The starting design is an antibody Fv, with a heavy chain (HC) and a light chain (LC), modelled against the bacterial RNA-binding protein KhpA.

Target: MKELASYLAKNLVDAPDQVEVSSAEDEHSVRVTVRVADPDKGKIIGKQGKVIKAIRAVVGIAAAKSDRKVMLDLE

Starting design: VH: QVQLVQSGSELKKPGASVRISCKASGYTFTSYEINWVRQAPGQGLEWMGWISANDGELTYAQAFTGRFVFSLDTSVNTAYLQINSLEAGDTAVYYCAREDLLSPNGDVYWGQGTLVTVSS VL: QSALTQPPSASGSPGQSVTISCTGTSSDIGGGDYVSWYQQHPGSAPKLIIYEVSKRPSGVPDRFSGSKSGNTASLTVSGLQAEDEADYYCSSDAGDDKTVFGGGTKLTVL

The predicted pose of the binder on its target:
Amino acid sequence: MKELASYLAKNLVDAPDQVEVSSAEDEHSVRVTVRVADPDKGKIIGKQGKVIKAIRAVVGIAAAKSDRKVMLDLE
Amino acid sequence: QVQLVQSGSELKKPGASVRISCKASGYTFTSYEINWVRQAPGQGLEWMGWISANDGELTYAQAFTGRFVFSLDTSVNTAYLQINSLEAGDTAVYYCAREDLLSPNGDVYWGQGTLVTVSS
Amino acid sequence: QSALTQPPSASGSPGQSVTISCTGTSSDIGGGDYVSWYQQHPGSAPKLIIYEVSKRPSGVPDRFSGSKSGNTASLTVSGLQAEDEADYYCSSDAGDDKTVFGGGTKLTVL
């Protein structure tokens, strides 16, 4: 999940070197936190949140394959 | 901490214009969109459209493509709804709203609403 | 003009369950998972109680639940309480970056 979120974020922003992704796990859930440069936040959110919602959907499907629920935050 | 504070109620005559403000605080205004929603007295919610604080792109619902104008002032984190050539049917509460997109919890932040009354 | 059809009213006794329907088309309710439900008490702004068909925001009790089948979304309020008496609106993405609301349902707790 963390690696997938990082790959997606780095390919969507102007400053990929400033992308930081962290995760915290427990038995059945994962919280993934994505940080990007401030000027790139709009690129990760997208109009009407379409980009961030798509990222969450893809990461959520990957987590479900491992019987985990994921929560993805953008900082 | 996210707040949308709207301007006060208005009493207007038919044919006049009104401008409703929606001042945002507690977030990066230029990263989000503001939606406008109308509710006539005793009636349901009508989505009017949205405007992007990022680039000014906007969409109006079909019923609102005329006398209704969305605009922004990013220097004061404020969205505006202007209604021109007011009609009695424009009497309603007007809300601004913003979806929380930073976390998956789905919160929506609403302004408190602005009552516009149009009467002779 | 609402594109989503809700019953104009619903009622139940305290402790019972009520289900409110919201029927649209393949272009909105049937087109994706961006269905929301709002609760509105008199004199207040709407409050989001269900998003993405069945998810609850923080602070919304689990006696509110949502689902959909085909072009119909449903909100179920179980364990009815007096404070649940309100107007309820569904909404959906409607394509072309547009949103549509249902006409609203007045829920009365008897």

Numbering is sequential along each chain, and residues without an HC or LC label belong to the target. The antibody sits across a basic surface. HC Glu33, HC Glu57 and LC Asp97 gather around the Lys47–Gln48 loop and neighbouring Lys50, while the third HC loop reaches from helical Ile45, Lys53 and Arg56 to the strand running from Met71 to Leu74. Every structure and effect described here comes from computation, not measurement.

## Design 1: HC 57 and LC 97

HC glutamate 57 to lysine is paired with LC aspartate 97 to asparagine. The glutamate forms a salt bridge with Lys47; the aspartate forms one with Lys50 and hydrogen-bonds to Gln48. Once both mutations are made, the predicted interaction is undermined. No reliable pose emerges. Removing two acids and adding a base probably suits this lysine-rich patch poorly, though the two effects cannot be separated. The starting design remains the reference.

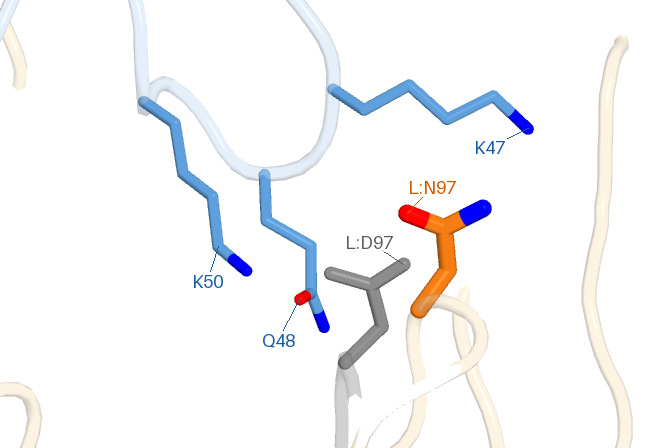
LC aspartate 97 to asparagine near Lys47, Gln48 and Lys50, with the old side chain gray, the new one orange and target residues blue. Only one of the repeated predictions is pictured each time, with dashes for its possible hydrogen bonds; the description keeps to bonds found in a majority of the models.

## Design 2: HC 103

HC serine 103 to glutamine alters a residue that only grazes Arg56 and Asp73. The variant shows essentially unchanged predicted binding. Despite its longer reach, glutamine engages them no more closely, and serine stays.

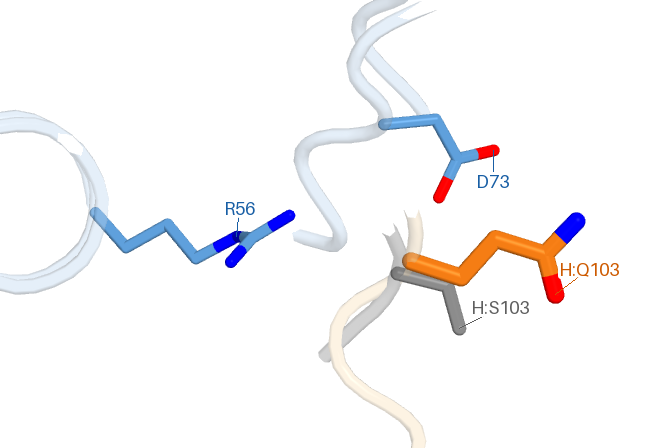
HC serine 103 to glutamine, with Arg56 and Asp73.

## Design 3: LC 34

LC tyrosine 34 to alanine removes a ring that rests against Lys53. Computed affinity turns out about the same. Alanine makes no lasting target contact, suggesting that the ring contributes little. The reference keeps tyrosine.

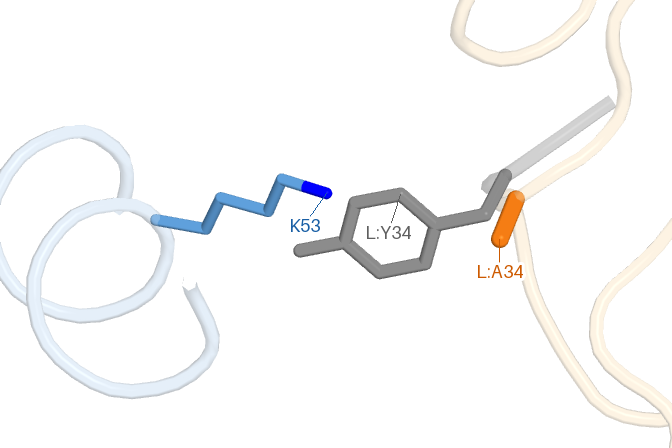
LC tyrosine 34 to alanine, with Lys53.

## Design 4: HC 102

Consider HC leucine 102 to glutamate. The leucine packs against Leu74, and its backbone hydrogen-bonds to Arg56 and the Leu74 backbone. Relative to the reference, predicted affinity is raised. Both bonds persist while the packing disappears, so the contacts do not explain the gain; added negative charge may complement the basic surface. This design becomes the reference.

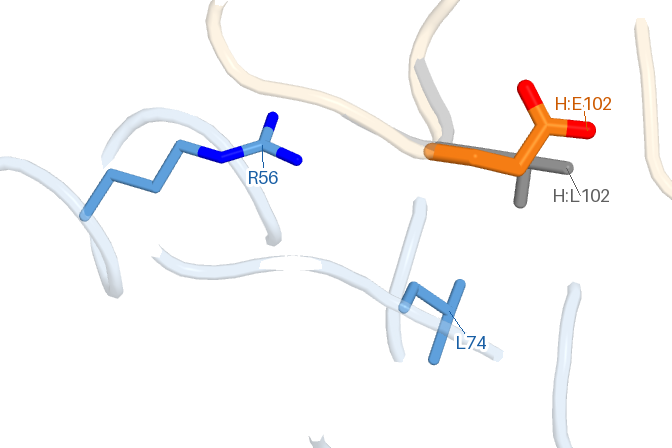
HC leucine 102 to glutamate, with Arg56 and Leu74.

## Design 5: HC 28 and HC 33

HC threonine 28 to serine accompanies HC glutamate 33 to leucine. The threonine brushes Lys41, whereas the glutamate lies against Lys47 and Gln48 and hydrogen-bonds to Gln48, including its backbone. For modelled binding, the pair is strongly detrimental. The complex cannot be placed with confidence. Leucine's inability to make side-chain hydrogen bonds is a plausible cause, but it is not tested alone. Both mutations are dropped.

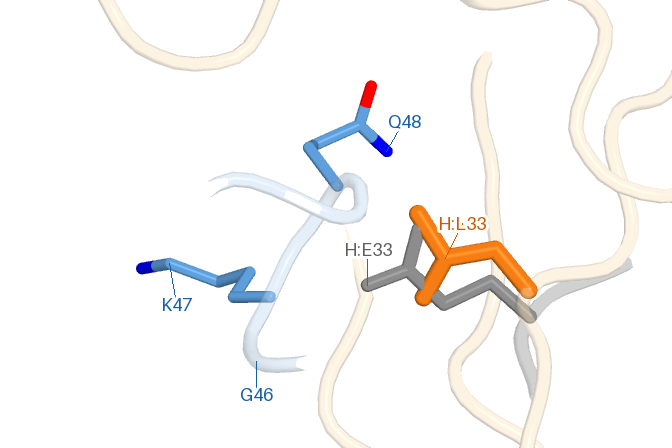
HC glutamate 33 to leucine, laid onto the earlier design's pose, with Gly46, Lys47 and Gln48.

## Design 6: HC 104

HC proline 104 to isoleucine replaces a ring nestled against Arg56 and Met71. Adding this mutation should make binding little different. Isoleucine retains the packing, and its backbone, now with the amide hydrogen that proline lacks, bonds to Asp73. Shifts elsewhere may cancel out: among them, HC Asp55 gains a salt bridge to Lys47 while HC Glu99 loses one to Lys53. Proline stays.

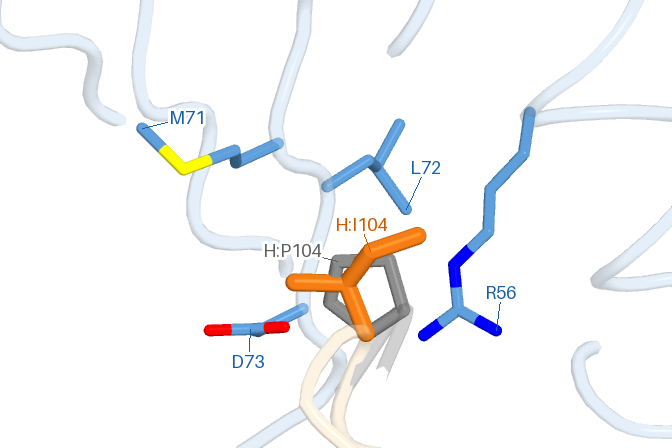
HC proline 104 to isoleucine, with Arg56, Met71, Leu72 and Asp73.

## Design 7: HC 103

HC serine 103 to histidine returns to the glancing contact with Arg56 and Asp73. Once it is made, the computed interaction is strengthened. Histidine packs against Asp73, and HC Asp55 pairs with Lys47. A polar ring may suit the acidic neighbour while offering closer contact than serine or glutamine. This design becomes the reference.

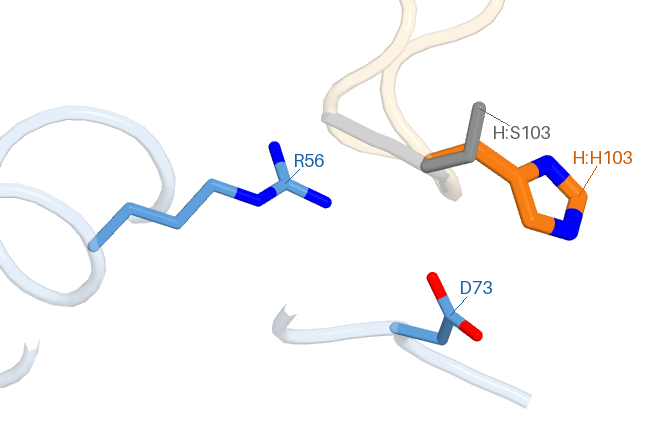
HC serine 103 to histidine, with Arg56 and Asp73.

## Design 8: HC 104

HC proline 104 to glutamate puts an acid at the contact with Arg56 and Met71. This variant shows about the same predicted binding. Glutamate keeps the packing and hydrogen-bonds to the Leu72 backbone, while its own backbone bonds to Asp73. The new bonds may merely offset the loss of proline's rigidity. The mutation is not retained.

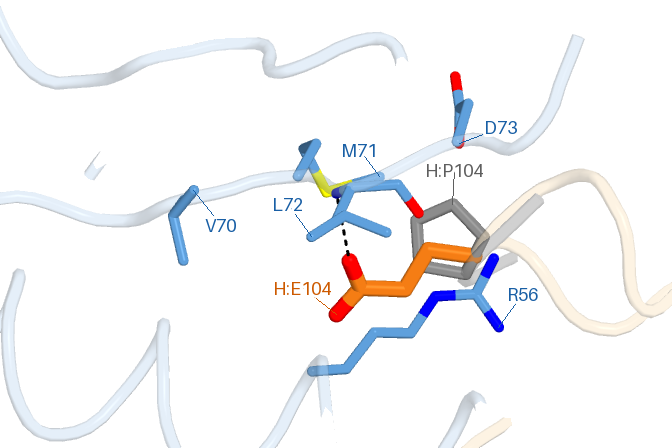
HC proline 104 to glutamate, with Arg56 and the stretch from Val70 to Asp73.

## Design 9: HC 33

HC glutamate 33 to methionine changes a residue that contacts Lys47 and bonds to the Gln48 backbone. Modelled affinity turns out lower. Methionine lies against both residues but loses the hydrogen bond. Although LC Asp97 gains a backbone bond to Gln48, nonpolar contact seems a poor substitute here, and glutamate stays.

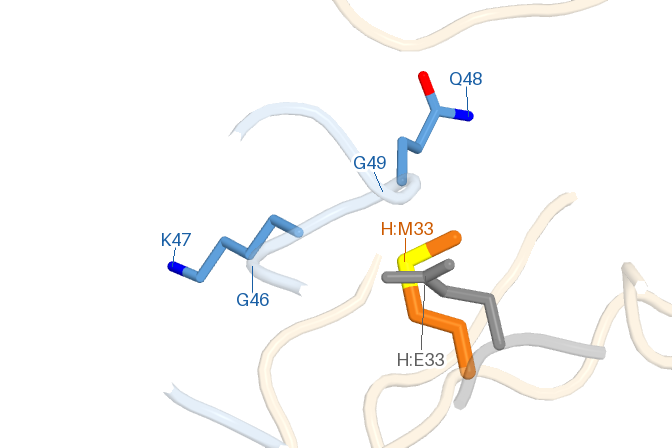
HC glutamate 33 to methionine, with the loop from Gly46 to Gly49.

## Design 10: LC 97

Consider LC aspartate 97 to histidine, where the aspartate leans on Gln48 and pairs with Lys50. Expected affinity is neither clearly raised nor lowered. Histidine still packs against Gln48 and hydrogen-bonds to both residues, which may compensate for the lost salt bridge. The reference keeps aspartate.

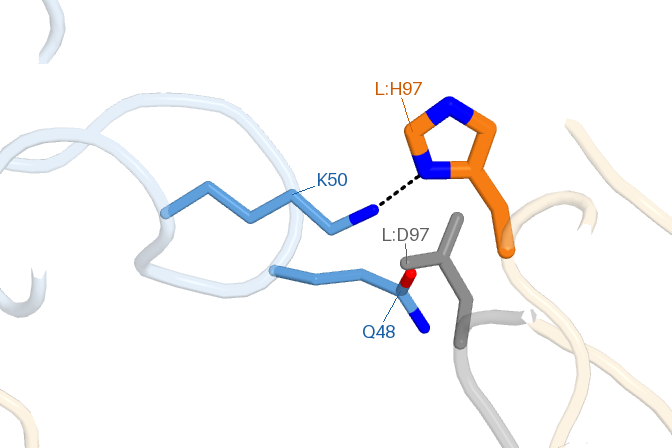
LC aspartate 97 to histidine, with Gln48 and Lys50.

## Design 11: HC 33

HC glutamate 33 to glutamine removes the charge from the side chain touching Lys47 and bonding to the Gln48 backbone. For predicted binding, the mutation is roughly neutral. Glutamine preserves the bond and packs against Gln48. Among other shifts, LC Asp97 replaces HC Asp55 as a salt-bridge partner of Lys47. Hydrogen bonding thus appears to matter more than charge at HC 33. The reference is unchanged.

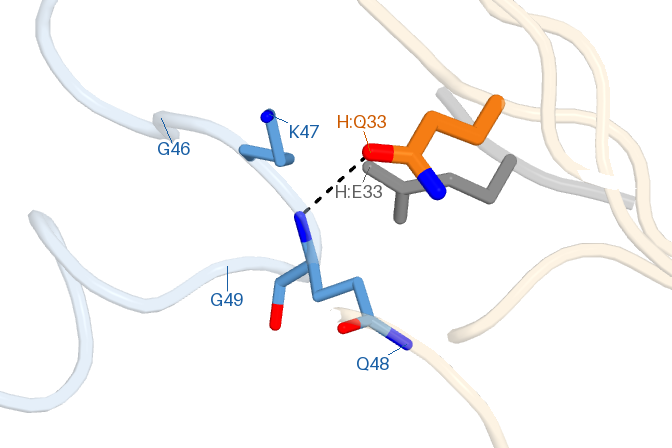
HC glutamate 33 to glutamine, with the loop from Gly46 to Gly49.

## Design 12: HC 103

HC histidine 103 to phenylalanine exchanges the ring lying against Asp73. This mutation should make binding weaker, by prediction. Phenylalanine also packs on Asp73, while HC Leu101 shifts from Ile45 to Ile52. A ring alone seems insufficient: beside a carboxylate, histidine's polar nitrogens probably matter. Histidine stays.

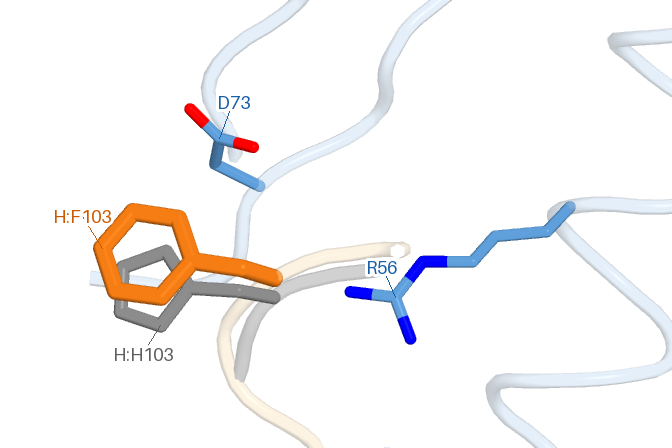
HC histidine 103 to phenylalanine, with Arg56 and Asp73.

## Design 13: HC 31 and HC 104

HC serine 31 to tyrosine is combined with HC proline 104 to alanine. The serine skims Gly42 and Ile45; the proline sits against Arg56 and Met71. Once both are made, the modelled interaction is strengthened. Tyrosine covers Lys41 and Gly42 and hydrogen-bonds to the Asp38 backbone. Alanine keeps proline's contacts and adds a backbone bond to Asp73. That bond brought no net gain with isoleucine or glutamate, which hints at a role for tyrosine, but neither mutation is isolated. Both enter the reference.

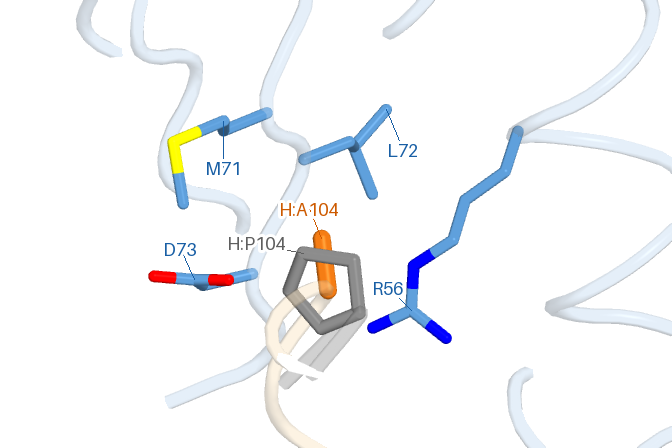
HC proline 104 to alanine, with Arg56, Met71, Leu72 and Asp73.

## Design 14: HC 33

HC glutamate 33 to methionine is tried in the new reference, where glutamate packs against Gln48 and bonds to its backbone. The variant shows poorer predicted binding. Methionine keeps only the packing, again suggesting that the hydrogen bond matters. Glutamate stays.

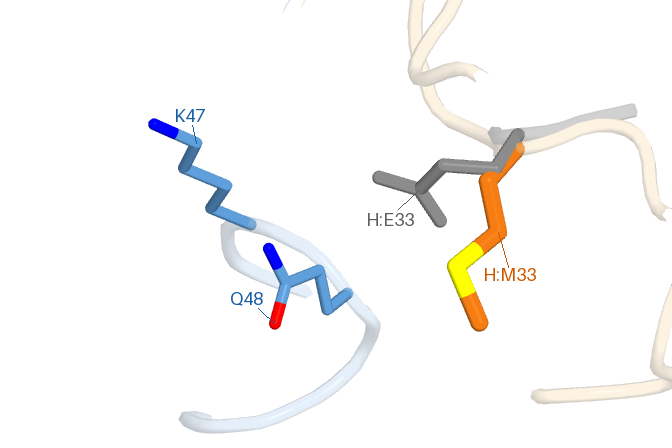
HC glutamate 33 to methionine, with Lys47 and Gln48.

## Design 15: HC 99

HC glutamate 99 to arginine reverses the charge of a salt-bridge partner of Lys53. Computed affinity turns out lower. Arginine places a positive charge near the lysine, probably replacing attraction with repulsion. HC Ala104 also loses contact with Arg56, while HC Glu102 gains packing on Leu74. The mutation is dropped.

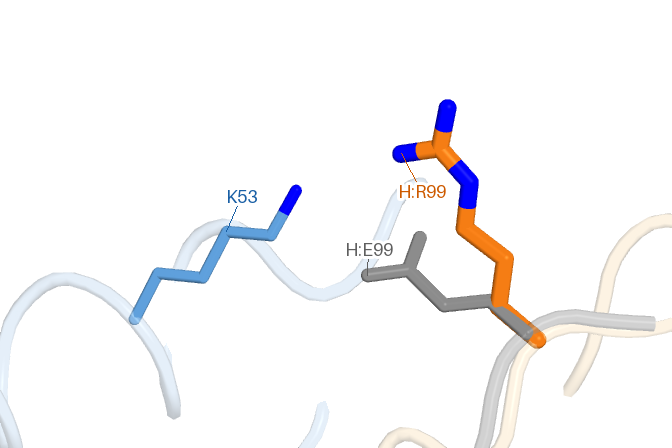
HC glutamate 99 to arginine, with Lys53.

## The resulting design

Design 13 is the best overall, carrying HC Tyr31, HC Glu102, HC His103 and HC Ala104. Its predicted binding is far better than that of the start, with moderate confidence in the interface.

Final design: VH: QVQLVQSGSELKKPGASVRISCKASGYTFTYYEINWVRQAPGQGLEWMGWISANDGELTYAQAFTGRFVFSLDTSVNTAYLQINSLEAGDTAVYYCAREDLEHANGDVYWGQGTLVTVSS VL: QSALTQPPSASGSPGQSVTISCTGTSSDIGGGDYVSWYQQHPGSAPKLIIYEVSKRPSGVPDRFSGSKSGNTASLTVSGLQAEDEADYYCSSDAGDDKTVFGGGTKLTVL

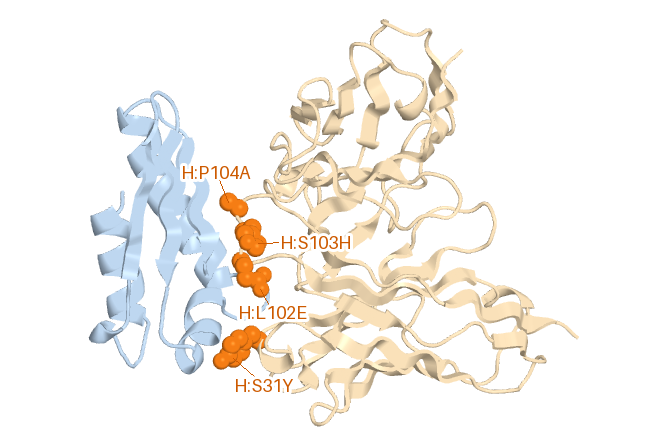
The final complex, with the target pale blue, the binder pale orange and side chains that differ from the start as orange spheres.

## What KhpA wants from a binder

The predictions favor acids facing the target's lysines: HC Glu99 at Lys53 and, less directly tested, HC Asp55 and HC Glu57 at Lys47. HC 33 needs a hydrogen-bonding side chain, glutamate or glutamine, for the Gln48 backbone. LC 97 accepts aspartate or histidine beside Lys50, while the ring at LC 34 appears dispensable.

In the third HC loop, HC Leu101 packs against Ile45 and Gly49, and backbone bonds hold Arg56 and Leu74. The predictions favor glutamate over leucine at HC 102 and histidine at HC 103, against Asp73. HC 104 tolerates varied side chains, and alanine there is favored together with HC Tyr31 over Lys41 and Gly42. They disfavor positive charge facing the lysines, nonpolar side chains at HC 33 and phenylalanine in place of histidine beside Asp73.